User: How can a small helical binder cover a patch where aromatic and aliphatic side chains lie right beside charged ones? The target is a winged helix-turn-helix domain-containing protein from an unclassified Anaeromyxobacter, and the minibinder has 71 residues.

Target: MSTFARRLSLWKLLATSTEPLSLADLARRCGVSKNTAQRDLDALSAAGVGVVEERRGQRLYFSLAPGEWAPSAGHRSAARSERRR

Starting binder: DSEEEDDLAYRIEAIIEALAEEFEDPEEIEQAEQQAEQFAKDLAPYFKDPKKFKKAIKKVIKKLRKKLKKK

The two are predicted to dock like this:
Amino acid sequence: MSTFARRLSLWKLLATSTEPLSLADLARRCGVSKNTAQRDLDALSAAGVGVVEERRGQRLYFSLAPGEWAPSAGHRSAARSERRR
Amino acid sequence: DSEEEDDLAYRIEAIIEALAEEFEDPEEIEQAEQQAEQFAKDLAPYFKDPKKFKKAIKKVIKKLRKKLKKK
Repeated sequence: MSTFARRLSLWKLLATSTEPLSLADLARRCGVSKNTAQRDLDALSAAGVGVVEERRGQRLYFSLAPGEWAPSAGHRSAARSERRR
Repeated sequence: DSEEEDDLAYRIEAIIEALAEEFEDPEEIEQAEQQAEQFAKDLAPYFKDPKKFKKAIKKVIKKLRKKLKKK
């Protein structure tokens, strides 16, 4: 898999995920080392992809900035509540 | 407003161009075309304006072909 394809796959994974993903999750799903996944995230950020980094306990999690992508981008507040309507 | 939508498409185009900047090999360009088209197909439903997203991807691929041919 080329570097271009790998970086597109990572971007796709972030865009289609309903939850932030850890570096280990990204690396495993993309079939690369954590160092490679980090380099790809850095490349996406440098290119202008809105990669958001969030610390949760001892781990860093990654997602896409809200507002650029459809509803998965952090506006899922009503998943439990909206069902009752 | 179409200006906001065009700005977003321009951003996508710039991002893909930056990611593909390293291409030197014709085989890589052919693979990148296929991968970008599949990427657009898969992600278009997740984008606010799917047709502008696909259009931006096509423009990027065309530019990459041009850049490679100059080498």

Expert: It has to shield the oily surfaces from water while leaving the charges either solvated or paired. All the structures and binding outcomes discussed here are computed predictions, not measurements. Each round makes substitutions in the best design so far.

User: Binder Lys48, in a loop, hydrogen-bonds to the backbone of target Gly67. Would you expect Lys48Asp to help this binder engage the target?

Expert: No, it is predicted to hinder engagement severely, and no reliable bound arrangement emerges. Aspartate cannot donate the hydrogen bond, and its negative charge may be unwelcome near target Glu68. The starting design stays.

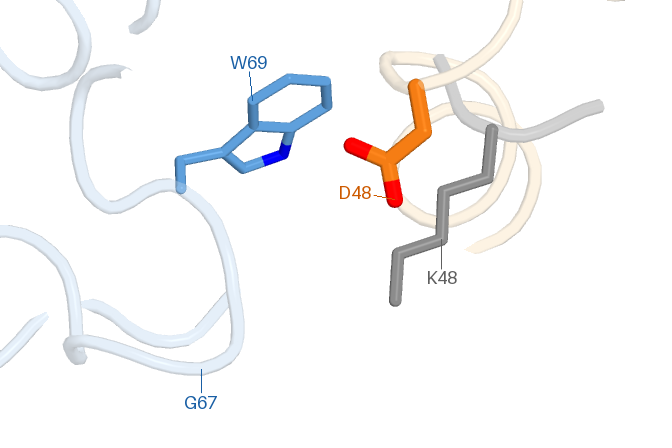
Lys48Asp near target Gly67 and Trp69, with the old side chain gray, the new one orange and target residues blue. In every panel, a dashed line is a polar contact in that particular model; the text counts only contacts that most of the models share.

User: In the binder's first helix, Ile16 rests against target Phe4 and Trp11, and Glu22 forms a salt bridge with target Arg7. Good or bad for binding: Ile16Arg + Glu22Arg?

Expert: Bad, by the prediction, so both are dropped. The complex is too uncertain to show new contacts. One arginine probably brings charge into an aromatic patch while the other turns attraction into repulsion, but their effects cannot be separated.

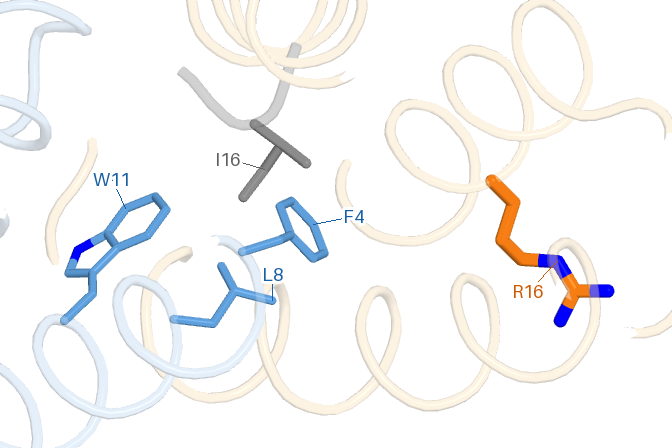
Ile16Arg laid onto the earlier design's pose, with target Phe4, Leu8 and Trp11.

User: Gln35, in the binder's second helix, touches target Ala5. What is your verdict on Gln35Asp: a help, a hindrance, or neither?

Expert: A predicted help, and it is carried forward. Asp35 still touches target Ala5, adds Phe4 and hydrogen-bonds to Ser2, although binder Tyr46 loses a backbone hydrogen bond with target Ala70. A short carboxylate plausibly suits the start of a target helix, where negative charge is often favorable.

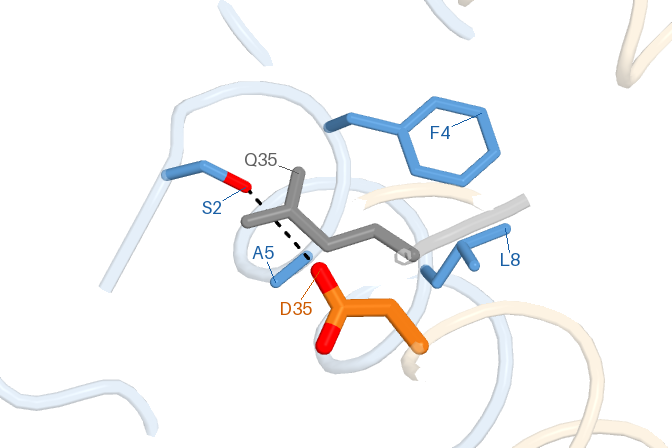
Gln35Asp with target Ser2, Phe4, Ala5 and Leu8.

User: Binder Leu8, in the first helix, grazes target Glu68 and Trp69, while binder Phe23, in a loop, leans on target Phe4. Does the Leu8Thr + Phe23Ile variant hold on as well as before?

Expert: Yes, and it is expected to hold even better, so both are kept. Binder Thr8 makes no lasting contact, and Ile23 still meets target Phe4. A compact branched side chain may fit that ring more easily, though either substitution could be responsible.

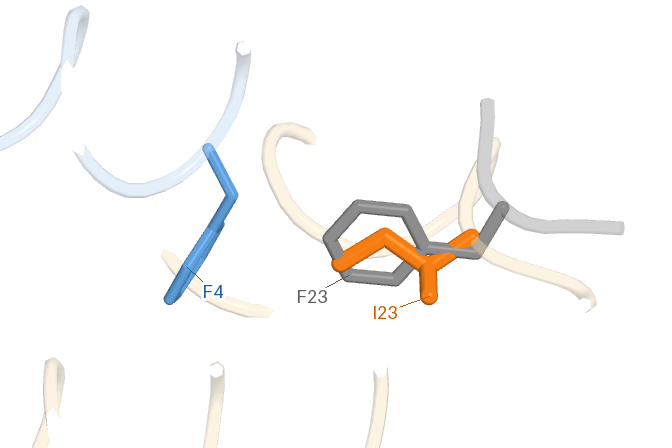
Phe23Ile beside target Phe4.

User: In the binder's second helix, Asp35 touches target Phe4 and Ala5, and Phe39 lies against target Leu8, Trp11 and Lys12. With Asp35Glu + Phe39Met, does the binder become less sticky?

Expert: Yes, less sticky as modelled, and neither is kept. Glu35 retains only target Ala5, and Met39 only target Leu8 and Trp11. Binder Glu28 gains target Ser2, but binder Arg11 and Leu43 lose target Gly48 and Ala15, respectively. The two more flexible side chains may fill their places less snugly.

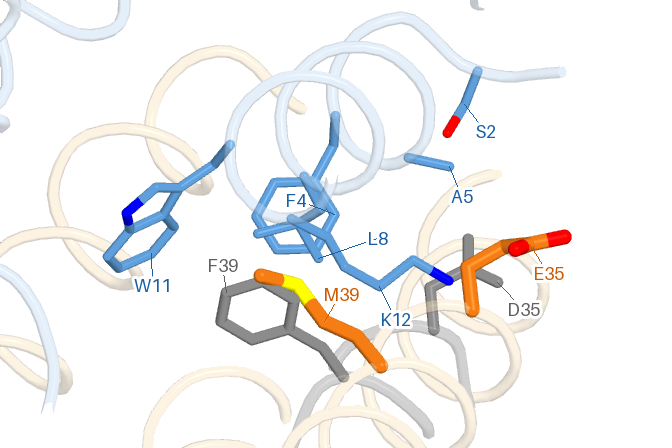
Asp35Glu + Phe39Met with target Ser2, Phe4, Ala5, Leu8, Trp11 and Lys12.

User: That leaves binder Phe39 against target Leu8, Trp11 and Lys12. How does Phe39Tyr look for binding?

Expert: Poor; predicted binding deteriorates sharply, with no trustworthy placement of the binder. Tyrosine adds only a hydroxyl, which suggests that this pocket lacks either the room or a hydrogen-bond partner for it. Phenylalanine stays.

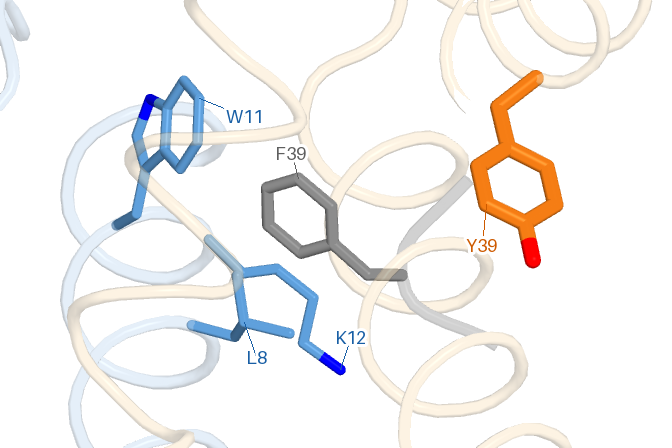
Phe39Tyr laid onto the earlier design's pose, with target Leu8, Trp11 and Lys12.

User: Binder Ala32, in the second helix, touches target Phe4, and binder Lys48 now just brushes target Pro71. Would you expect Ala32Tyr + Lys48Gln to help engagement?

Expert: No, it is expected to hinder engagement, so the pair is set aside. Tyr32 touches target Ser2 and Phe4, and Gln48 reaches target Gly74. These contacts do not explain the decline; crowding by the ring or loss of the positive charge might.

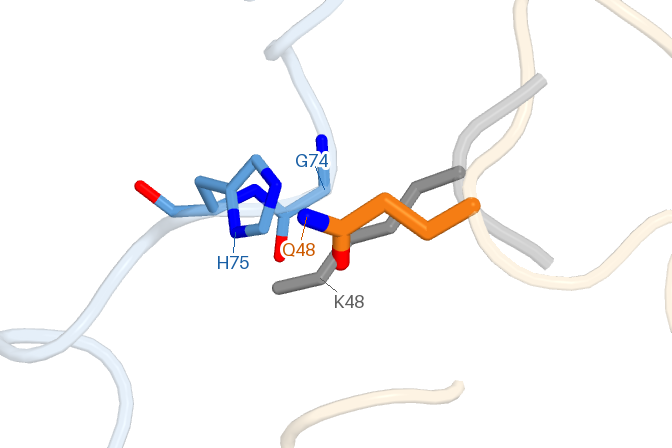
Lys48Gln with target Gly74 and His75, the old binder laid onto the new pose.

User: Binder Ile12, in the first helix, now sits against target Trp69, while binder Ala40, in the second, has no consistent target contact. Good or bad for binding: Ile12Met + Ala40Leu?

Expert: Good, according to the prediction, and this becomes the best design so far. Met12 touches the same tryptophan and Leu40 has no regular target partner, so the contacts offer no explanation. Better packing within the binder is one possibility.

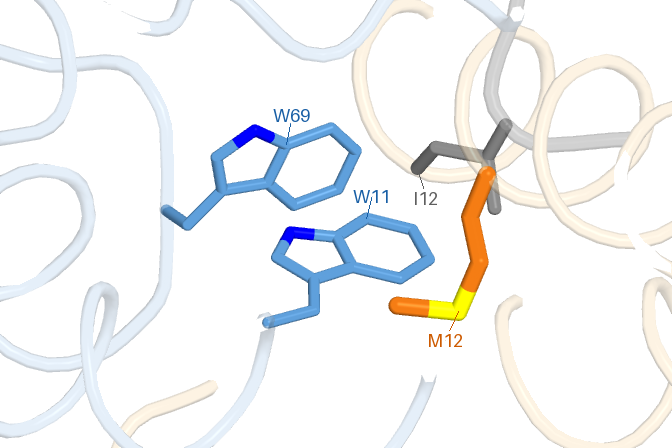
Ile12Met with target Trp11 and Trp69.

User: Asp1, at the binder's tip, makes no lasting target contact, and Ala20, in its first helix, touches target Phe4. Is Asp1Ser + Ala20Leu a help, a hindrance, or neither?

Expert: A help to modelled binding, and both are carried forward. Ser1 remains unengaged, while Leu20 lies against target Phe4. Binder Met12, Ile23 and Glu28 gain target Trp11, Thr3 and Ser2, respectively, and binder Asp35 loses target Ala5. Leucine probably covers the aromatic ring more fully, although this round does not isolate it.

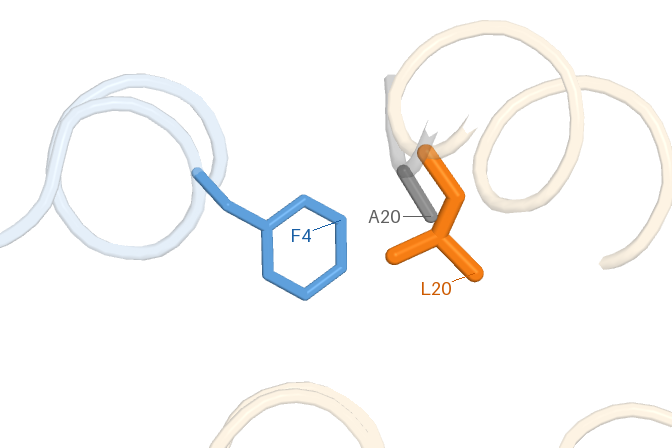
Ala20Leu beside target Phe4.

User: Binder Ala36, in the second helix, also touches target Phe4. With Ala36Ser, does the binder become less sticky?

Expert: Yes, it is predicted to be far less sticky, and no convincing complex forms. The alanine methyl probably occupies a tight, dry space where a hydroxyl would shed its water without finding a partner. Serine also favors helices less. Alanine stays.

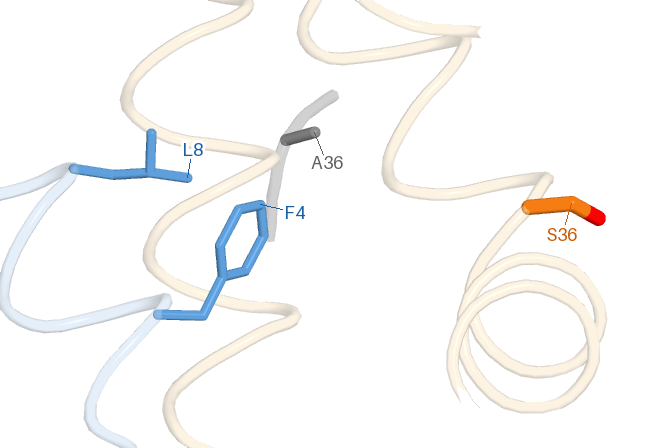
Ala36Ser laid onto the earlier design's pose, with target Phe4 and Leu8.

User: In the binder's first helix, Glu4 has no regular target partner and Ala18 touches target Ala47. How does Glu4Arg + Ala18Arg look for binding?

Expert: Unremarkable, with predicted binding about unchanged, so neither is adopted. Binder Arg4 stays free, and Arg18 keeps target Ala47. Binder Leu43 gains target Lys12, while binder Ile23 loses target Thr3. Position 18 may lie at the rim, where arginine's carbon chain can make contact while its charge stays in water.

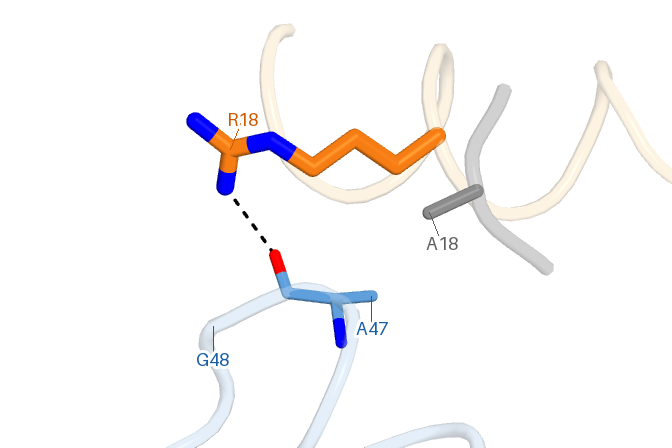
Ala18Arg with target Ala47 and Gly48.

User: Binder Arg11, in the first helix, now only grazes target Glu68, and binder Phe47, in a loop, rests on target Pro71. Would you expect Arg11Pro + Phe47Val to help engagement?

Expert: No, computed engagement is much worse, and both are dropped. Pro11 still grazes target Glu68, but Val47 has no stable contact. The binder shifts, and despite some new contacts, its Ile16 and Ile23 leave target Phe4. Proline may distort the helix, and valine may be too short to replace the ring.

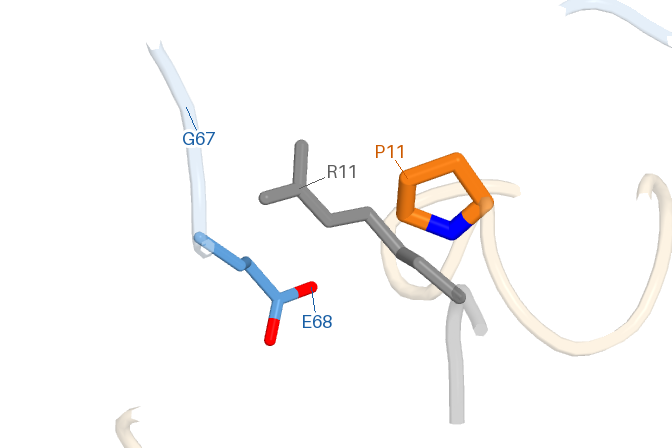
Arg11Pro with target Gly67 and Glu68.

User: In the binder's first helix, Leu19 touches target Phe4, Leu44 and Ala47, and Leu20 also meets that phenylalanine. Good or bad for binding: Leu19Ala + Leu20Gly?

Expert: Very bad in the prediction, so both leucines stay. Ala19 touches target Phe4 and Leu8, and Gly20 hardly reaches the ring. The binder settles differently, its Ala18 moving to target Arg7 and Leu44 and its Ile15 leaving target Ala47 and Gly48. Removing so much nonpolar bulk probably unseats the helix, and glycine may loosen it further.

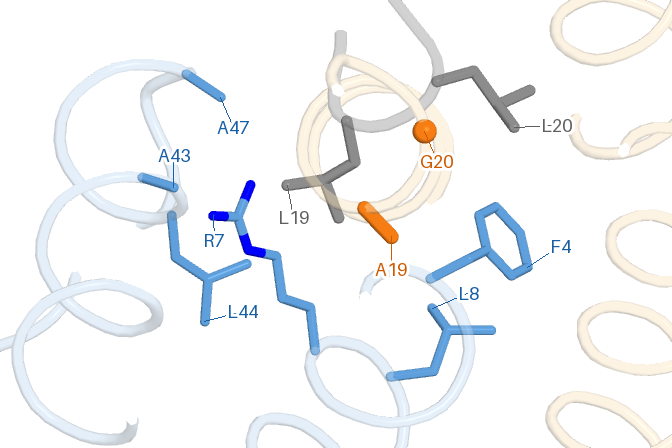
Leu19Ala + Leu20Gly with target Phe4, Arg7, Leu8, Ala43, Leu44 and Ala47.

User: Neither Glu4 nor Tyr10, in the binder's first helix, consistently touches the target. What is your verdict on Glu4Arg + Tyr10Ala: a help, a hindrance, or neither?

Expert: Neither, really, as modelled, and the best design so far stands. The new side chains are also unengaged, though binder Ile23 loses target Thr3. These positions probably tolerate the substitutions because they lie outside the interface.

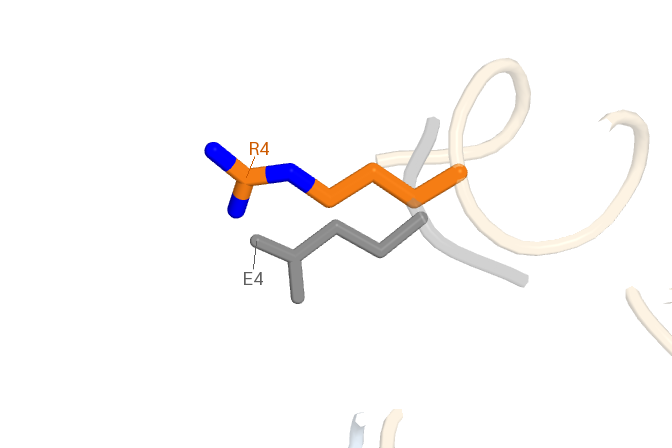
Glu4Arg, with no target residue near enough to be drawn.

User: Binder Phe39 lies against target Leu8, Trp11 and Lys12, and binder Phe47 against target Pro71. Does the Phe39Asn + Phe47Trp variant hold on as well as before?

Expert: No, it is predicted to hold far less well, with no dependable bound position, and it is discarded. A small polar amide is probably a poor substitute for the ring at 39, in keeping with the other replacements there, but the bulky tryptophan may contribute.

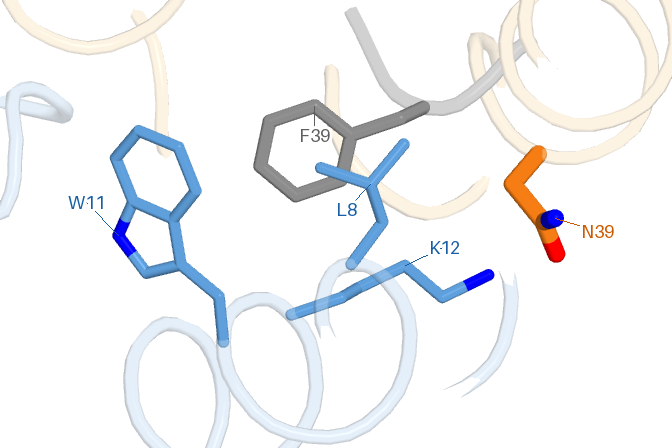
Phe39Asn laid onto the earlier design's pose, with target Leu8, Trp11 and Lys12.

User: Binder Leu20 sits against target Phe4. With Leu20His, does the binder become less sticky?

Expert: Yes, much less sticky in the prediction, so leucine stays. His20 still touches target Phe4, but the binder shifts. It gains contacts with target Arg7, Lys12 and Trp69, while its Ile23 leaves target Thr3 and Phe4 and its Glu28 leaves target Ser2. A flat, polar ring seems unable to reproduce leucine's fit.

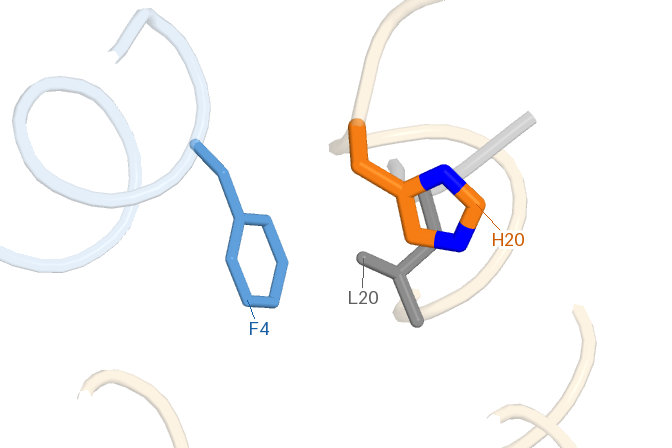
Leu20His beside target Phe4.

User: Binder Leu20 and Ala36 meet target Phe4 from different helices. How does Leu20Ile + Ala36Tyr look for binding?

Expert: Poor; computed binding deteriorates greatly, and neither is kept. Both new residues touch target Phe4 and some contacts appear elsewhere, but binder Ile23 and Glu28 lose their hold on target Thr3. Tyrosine may overfill the alanine's space, though isoleucine's different branching could also matter.

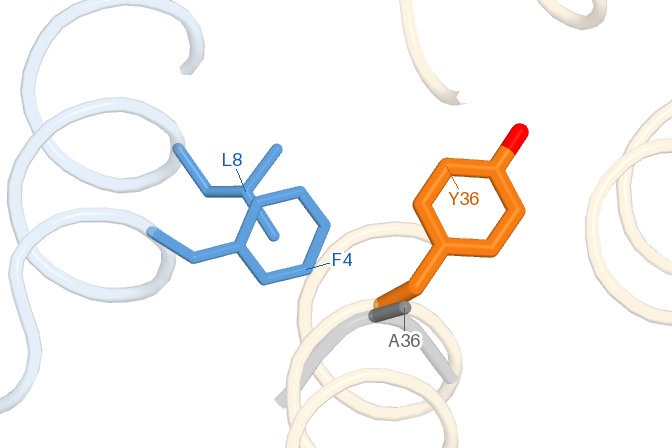
Ala36Tyr with target Phe4 and Leu8.

User: Which design is best overall?

Expert: The one carrying Asp1Ser + Leu8Thr + Ile12Met + Ala20Leu + Phe23Ile + Gln35Asp + Ala40Leu. It is predicted to bind far better than the start, with a confidently modelled interface.

Its sequence: SSEEEDDTAYRMEAIIEALLEEIEDPEEIEQAEQDAEQFLKDLAPYFKDPKKFKKAIKKVIKKLRKKLKKK

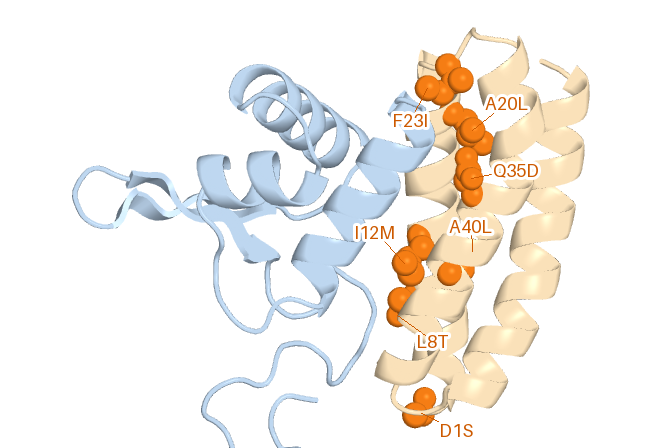
The whole final complex, with the target pale blue, the binder pale orange and side chains that differ from the start as orange spheres.

User: What does this target want from a binder?

Expert: The predictions favor a close, largely nonpolar enclosure for target Phe4, with aliphatic bulk at binder positions 16, 19, 20 and 23 and small alanines at 32 and 36. They favor phenylalanine at binder 39, against target Leu8, Trp11 and Lys12. Binder Met12 and Ile15 also cover target Trp11, and binder Tyr46 and Phe47 rest on target Pro71, though none of these four is tested alone.

Around that core, they favor aspartate at binder 35 and lysine over aspartate at 48. The best design also pairs binder Glu22 with target Arg7 and binder Asp42 with target Lys12, while binder Glu28 hydrogen-bonds to the target backbone at Thr3 and Phe4.

The clearest things to avoid are polar groups at binder 20, 36 and 39, where even one added hydroxyl can sharply weaken predicted binding. With less certainty, the paired substitutions argue against arginines at 16 and 22, large rings at 32 and 36, and proline or glycine in the binder's first helix.